The target was an ABM domain-containing protein from Ciceribacter, possibly a single domain of it.

Target sequence: MEKAYELVVYDVADRESAIAARESIKAILSTFPGYLGWRTLAAADGSAKLADMVTWRSLDDAKSAAKKVESDPAFAPFMAHVAGINLMGHFSEV

Starting nanobody, numbered sequentially along the chain: DVQLQASGGGSVQAGGSLRLSCVASQNLSFSYFLGWYRQVPGSQRERVALIFGGFTAYAGSVEGRFTISRDNAKNSIYLQMNNLKPEDSAVYYCRAFGTNDYWGQGTQVTVSS

All structures were models, and whether a mutation strengthened, weakened or preserved binding was computed rather than measured.

## Candidate 1: F30R and R95W

In the binder's CDR1, Phe30 rested against the target's Glu70, while Arg95 in CDR3 hydrogen-bonded to the backbone of target Ala83. With F30R and R95W, the binder was expected to bind far less tightly, so the starting design remained the running best. No reliable pose emerged. Tryptophan probably could not reproduce arginine's long reach to the backbone, although either mutation could have been responsible.

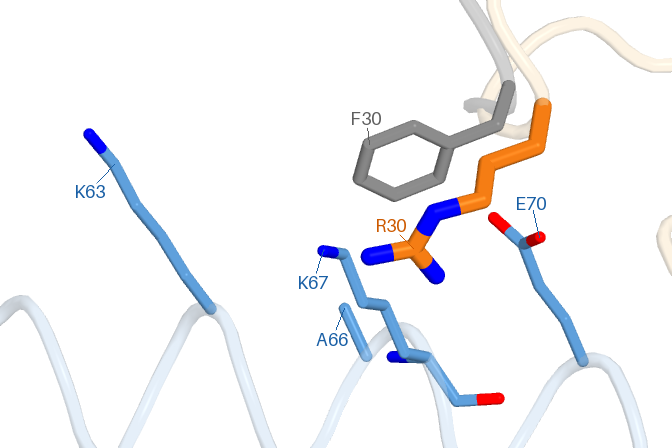
F30R laid onto the earlier pose near target Lys63, Ala66, Lys67 and Glu70, with the old side chain gray, the new one orange and target residues blue. Dashes in these pictures mark polar contacts in a single prediction; the discussion ignores those that don't recur across predictions.

## Candidate 2: F52Y

Phe52, in the binder's CDR2, lay against target Glu70 and Met79. As the models had it, F52Y was a gain for binding, and it was carried forward. Tyr52 kept the same partners. Its hydroxyl may have suited a spot bordered by a charged glutamate, but no new contact explained the improvement.

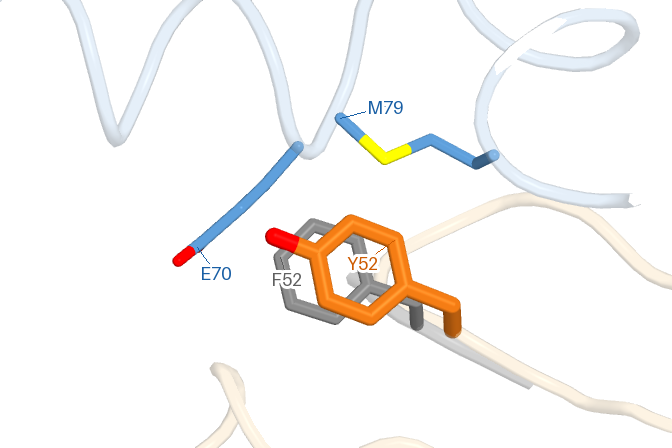
F52Y beside target Glu70 and Met79.

## Candidate 3: S31T and A57S

The binder's Ser31 (CDR1) only grazed target Glu70, and its Ala57 (CDR2) only grazed Ala80. Grafting S31T and A57S onto the running best greatly loosened its predicted grip, and both were dropped. The complex could not be modelled with confidence. Such faint original contacts did not explain so large a loss from adding just a methyl group and a hydroxyl.

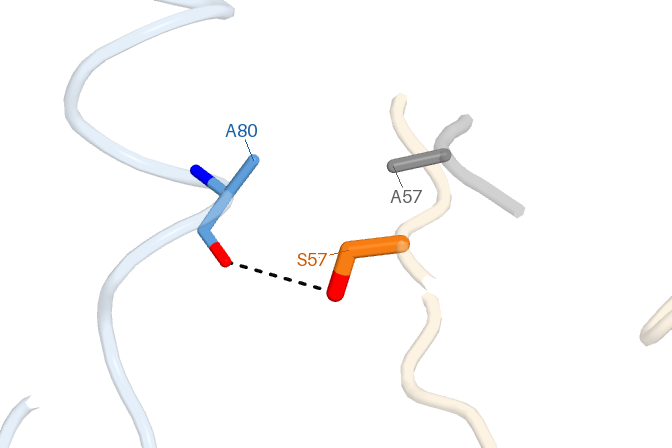
A57S beside target Ala80.

## Candidate 4: F30H and F55L

In the running best, Phe30 now only brushed target Glu70, while Phe55 in CDR2 sat against Ala76 and Met79. Once edited by F30H and F55L, the binder was predicted to bind far more strongly, and it became the running best.

His30 leaned on Glu70, and Leu55 nestled against Glu70, Ser71, Phe75 and Ala76. The binder's Leu50 also reached Met79, and its Ala57 reached Ala80. Branched leucine may have fitted this helical surface better than a flat ring, though this candidate alone could not divide the credit.

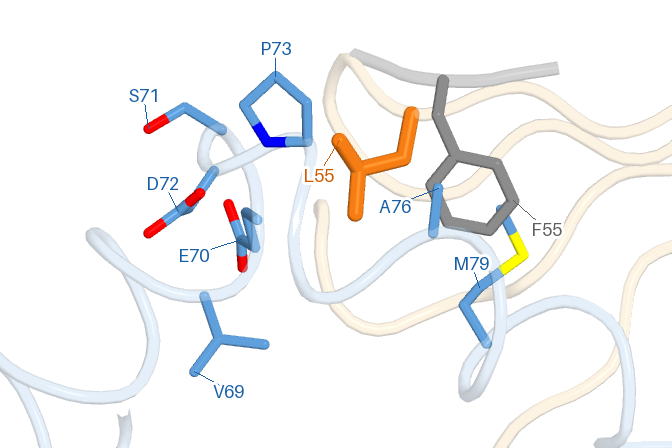
F55L among target Glu70, Ser71, Ala76, Met79 and their neighbours.

## Candidate 5: T99M

Thr99, in the binder's CDR3, made only glancing contact with target Met88. The computed verdict was that T99M left binding about unchanged, and it was not kept. The longer Met99 did settle against Leu87 and Met88. Perhaps the extra nonpolar contact merely repaid the cost of holding a flexible side chain still.

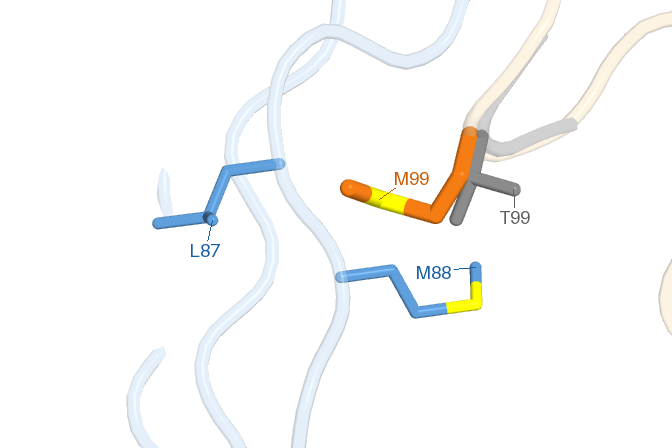
T99M beside target Leu87 and Met88.

## Candidate 6: T56Y

The binder's Thr56 (CDR2) lightly touched target Ala76 and Met79. When the T56Y variant was assessed, its predicted binding was far weaker than that of the running best, and it was discarded. It had no dependable pose. A bulky ring next to Leu55 may have crowded the interface or reshaped the loop.

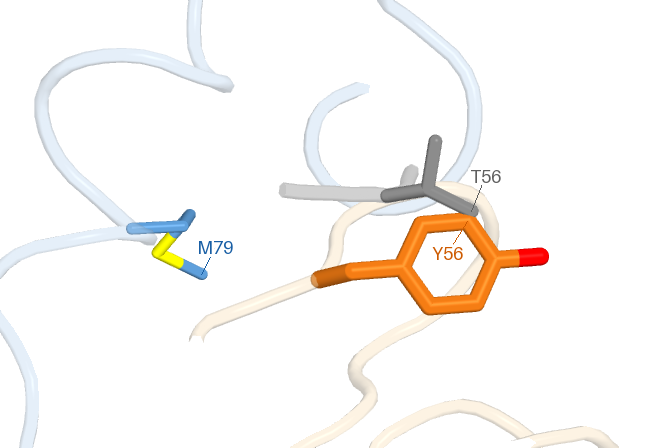
T56Y beside target Met79.

## Candidate 7: F33L and G98R

Phe33, in the binder's CDR1, covered target Met79, Val82 and Ile85, while Gly98 in CDR3 skimmed Ile85. With F33L and G98R, the binder was expected to bind much less tightly, so neither was retained. Its placement became uncertain. Leucine may have underfilled the hydrophobic patch, or arginine may have brought unwelcome bulk and charge beside it.

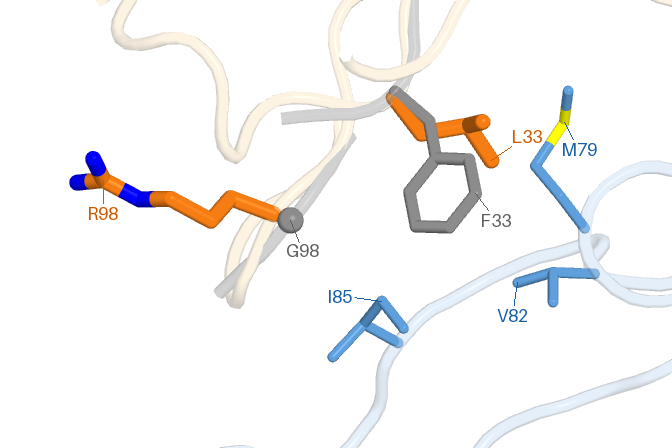
F33L and G98R laid onto the earlier pose, with target Met79, Val82 and Ile85.

## Candidate 8: F97Y and T99Y

The binder's Phe97 (CDR3) lay along the target from Val82 through Ile85, and Thr99 brushed Met88. In the models, F97Y with T99Y was a large loss for binding, and the pair was dropped.

Tyr97 hydrogen-bonded to the backbone of Val82 and kept contact from Val82 through Gly84, but left Ile85. Tyr99 met Met88, while the binder's Leu50 lost Met79. The new contacts apparently did not make up for the hydrophobic packing given up.

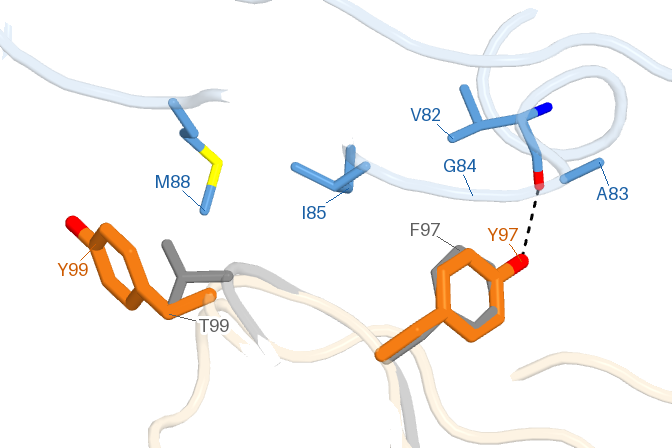
F97Y and T99Y with target Val82 through Ile85 and Met88.

## Candidate 9: Y52W and L55M

The binder's Tyr52 touched target Glu70 and Met79, and its Leu55 fitted against Glu70, Ser71, Phe75 and Ala76. Adding Y52W and L55M to the running best sharply weakened its modelled hold, and neither was kept. No trustworthy pose resulted. Tryptophan may have been too broad, or unbranched methionine a poor substitute for leucine's shape.

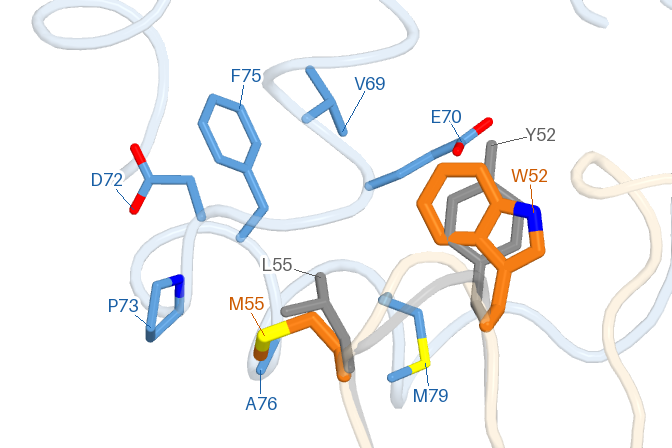
Y52W and L55M laid onto the earlier pose near target Glu70, Phe75, Ala76 and Met79.

## Candidate 10: H30L and F33W

The binder's His30 rested on target Glu70, and its Phe33 on Met79, Val82 and Ile85. Edited by H30L and F33W, it was predicted to bind far less strongly, and the running best stood. The model could not place it reliably. Position 33 may have needed something close to phenylalanine's size, although putting a nonpolar leucine beside Glu70 could also have hurt.

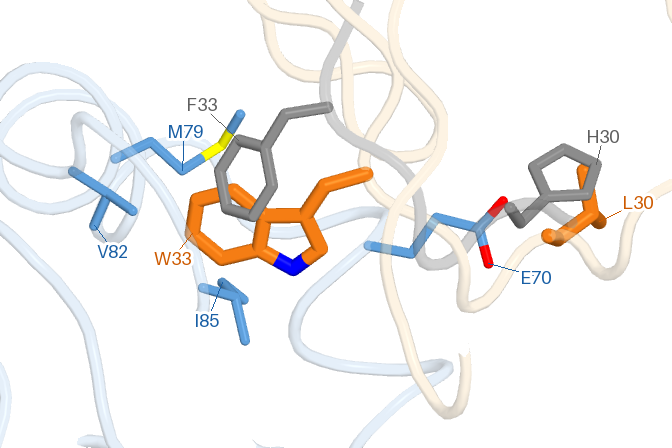
H30L and F33W with target Glu70, Met79, Val82 and Ile85.

## Candidate 11: L50R

Leu50, in the binder's CDR2, pressed against target Met79. The prediction was that L50R weakened binding greatly, so leucine stayed.

Arg50 hydrogen-bonded to the backbone of Met79, Ala80 and Val82 and lay against Ala80. However, the binder's framework residue Arg47 lost its hydrogen bond to Val82, and Phe33 lost Ile85. The new arginine probably competed with Arg47 for the same backbone while disturbing the hydrophobic packing nearby.

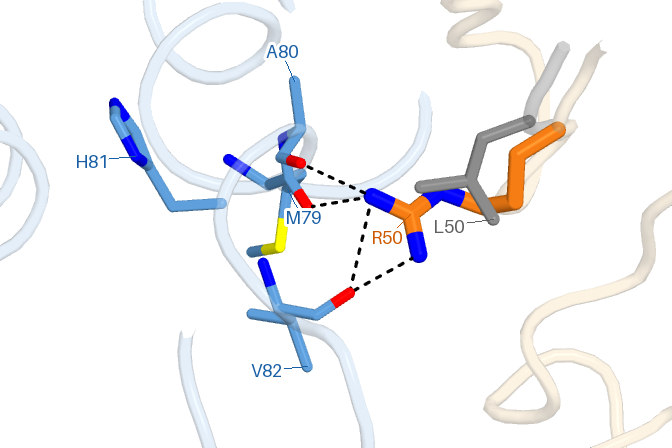
L50R beside target Met79, Ala80, His81 and Val82.

## Candidate 12: L55F

The binder's Leu55 contacted target Glu70, Ser71, Phe75 and Ala76, and L55F restored the starting residue while keeping His30. This variant's computed binding was far weaker than that of the running best, and the reversal was rejected.

Phe55 retained only Ala76, and the contacts of Leu50 with Met79 and Ala57 with Ala80 disappeared. This isolated leucine's importance to candidate 4, and suggested that it let the surrounding loop sit closer.

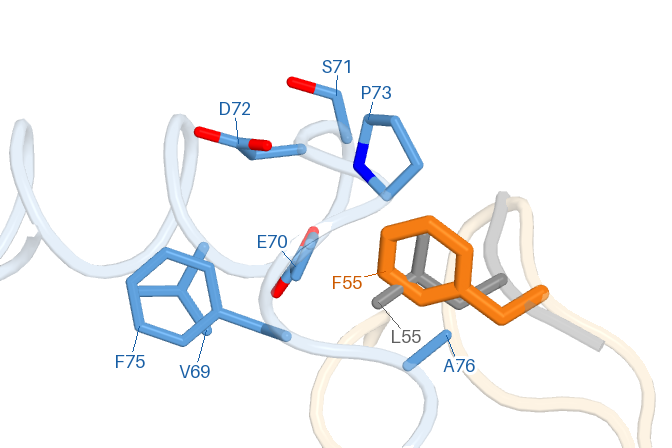
L55F beside the target stretch from Val69 to Pro73, plus Phe75 and Ala76.

## Candidate 13: G53R

Gly53, in the binder's CDR2, just reached target Glu70. With G53R, the binder was expected to bind less tightly, so glycine was retained. Arg53 lay against Glu70 and formed a salt bridge with it, and Leu55 gained Met79, but Tyr52 lost Glu70. The charge pair may have been worth less than that packing and glycine's backbone freedom.

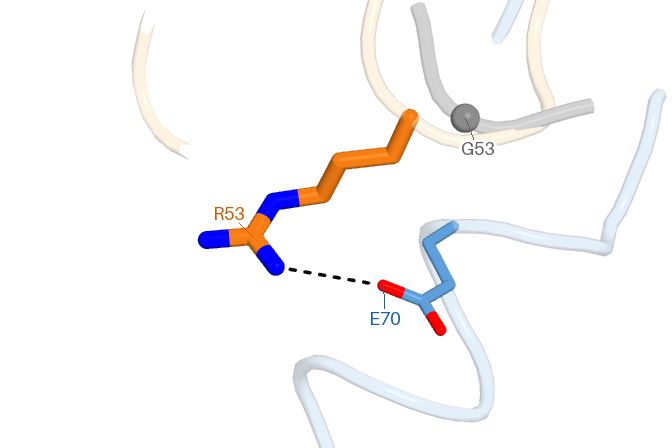
G53R beside target Glu70.

## Candidate 14: Y52R and G98S

The binder's Tyr52 lay against target Glu70 and Met79, and its Gly98 skimmed Ile85. By the models' reckoning, Y52R with G98S was a gain for binding, and both entered the running best.

Arg52 rested on Met79 without a salt bridge to Glu70, and Ser98 grazed Ile85 and Met88. Elsewhere, Leu55 gained Met79 and Thr99 gained Leu87. The benefit may have come from this closer overall fit, but neither mutation was tested alone.

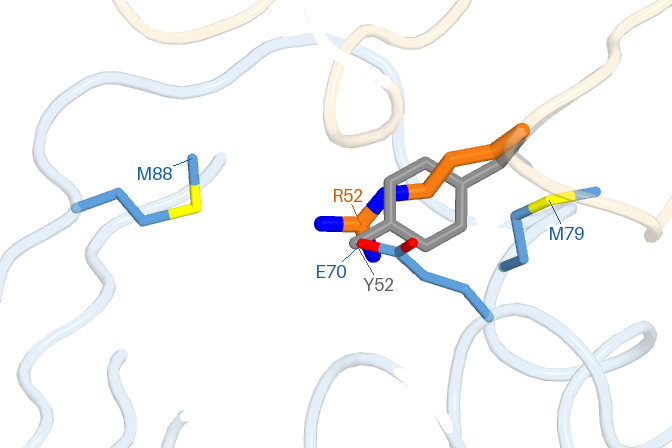
Y52R with target Glu70, Met79 and Met88.

## Candidate 15: F33L and T99Y

The binder's Phe33 still covered target Met79, Val82 and Ile85, and Thr99 now sat against Leu87. Grafting F33L and T99Y onto the running best greatly loosened its predicted grip, and both were dropped. No credible pose was found. Each mutation had already appeared in another unfavorable pair, so a smaller residue at 33 and a ring at 99 both remained suspects.

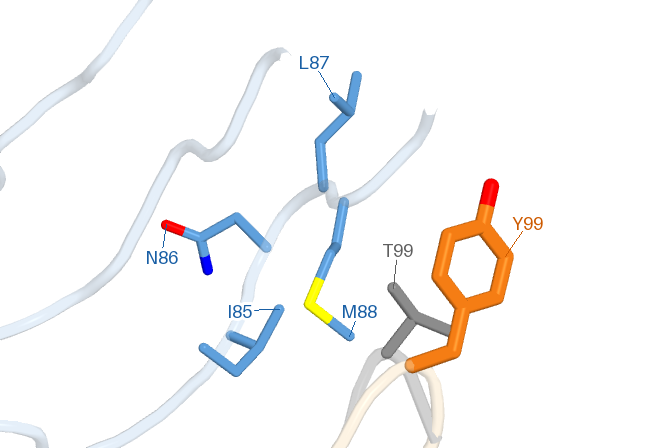
T99Y laid onto the earlier pose near target Ile85 through Met88.

## Candidate 16: F97W and S98I

The binder's Phe97 spanned target Val82 through Ile85, and Ser98 lightly touched Ile85 and Met88. With F97W and S98I in place, it was predicted to bind less strongly, and neither was kept.

Trp97 held only Ala83 and Gly84, and Arg52 lost Met79. Ile98 met Met88 and Ser31 hydrogen-bonded to Glu70, but these gains probably could not offset the lost hydrophobic contacts.

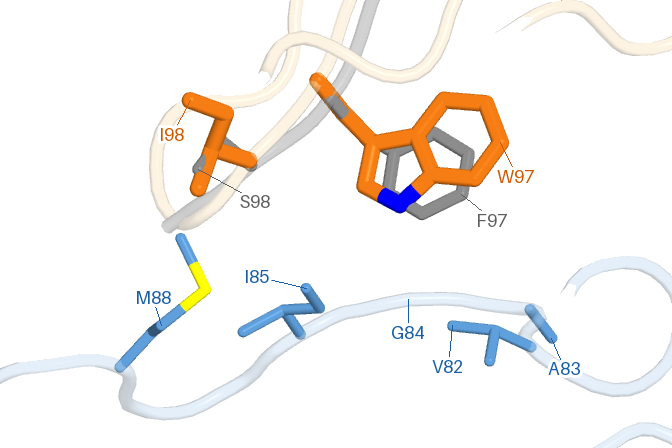
F97W and S98I with target Val82 through Ile85 and Met88.

## Candidate 17: S31H

The binder's Ser31 brushed target Glu70 and Met88. The calculation suggested that S31H left binding essentially unchanged, so serine stayed. His31 only grazed Glu70, although His30 regained contact with that glutamate and Arg52 formed a salt bridge to it. As in candidate 13, pairing with Glu70 brought no net benefit, perhaps because water competed for the charges.

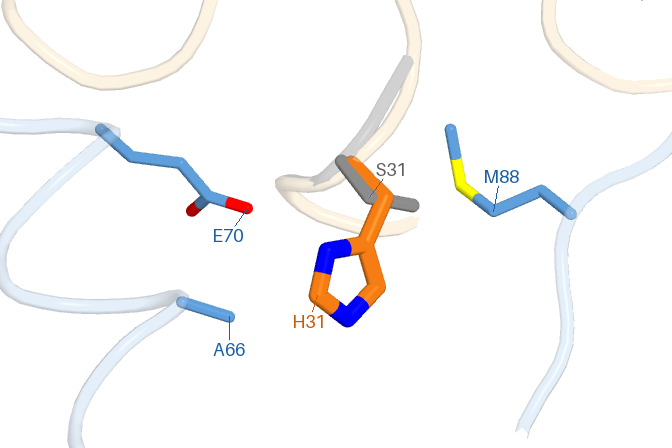
S31H with target Ala66, Glu70 and Met88.

## Candidate 18: R52V and T56V

The binder's Arg52 rested on target Met79, and Thr56 skimmed Ala76 and Met79. The variant carrying R52V and T56V had far weaker predicted binding than the running best and was discarded. Its pose was unresolved. Valine may have been too short to reach Met79 as phenylalanine, tyrosine and arginine had. Alternatively, losing Thr56's hydroxyl, which T56Y had also displaced, may have unsettled the loop.

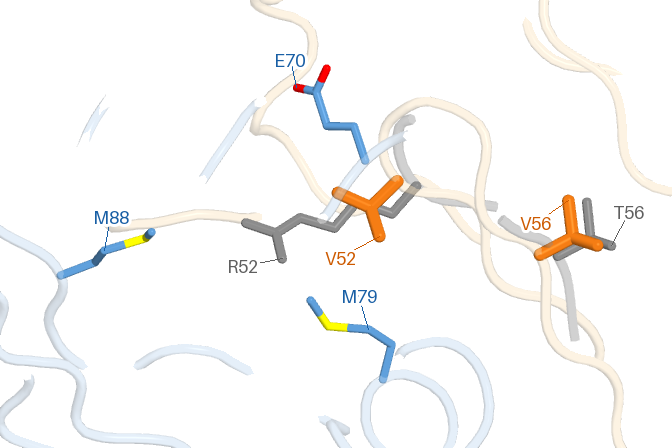
R52V and T56V with target Glu70, Met79 and Met88.

## The final design and the target's preferences

Candidate 14 was the overall best, differing from the start by F30H, F52R, F55L and G98S. It had a confidently modelled interface and was predicted to bind far more strongly than the starting nanobody.

Final sequence: DVQLQASGGGSVQAGGSLRLSCVASQNLSHSYFLGWYRQVPGSQRERVALIRGGLTAYAGSVEGRFTISRDNAKNSIYLQMNNLKPEDSAVYYCRAFSTNDYWGQGTQVTVSS

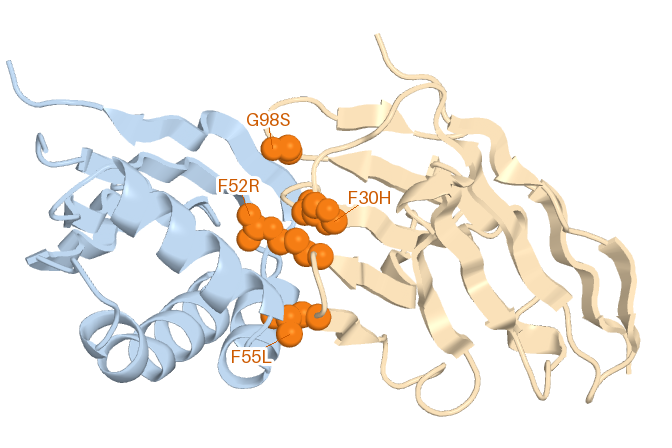
The final complex, with the target pale blue, the binder pale orange and the side chains that differ from the start as orange spheres.

The predictions favored close hydrophobic packing around target Met79, Val82 and Ile85. Leucine at binder position 55, fitted against the surface from Glu70 to Met79, had the clearest support. Met79 also met Leu50 and a long side chain at 52, where tyrosine and arginine both featured in improvements. Phenylalanine appeared best suited to 33 and 97, although replacements there were only tested in pairs. Small residues completed the fit, with Ala57 on Ala80 and Thr99 on Leu87.

The polar anchors in the favored design all addressed the target's backbone: Arg47 bonded to Ala80 and Val82, Arg95 to Ala83, and the backbone of Gly54 to that of Glu70.

The predictions argued against arginine at 50 or 53, phenylalanine at 55 and tyrosine at 56, and every candidate that introduced tryptophan fared worse. They favored preserving the snug nonpolar fit over adding hydrogen bonds or salt bridges at its expense.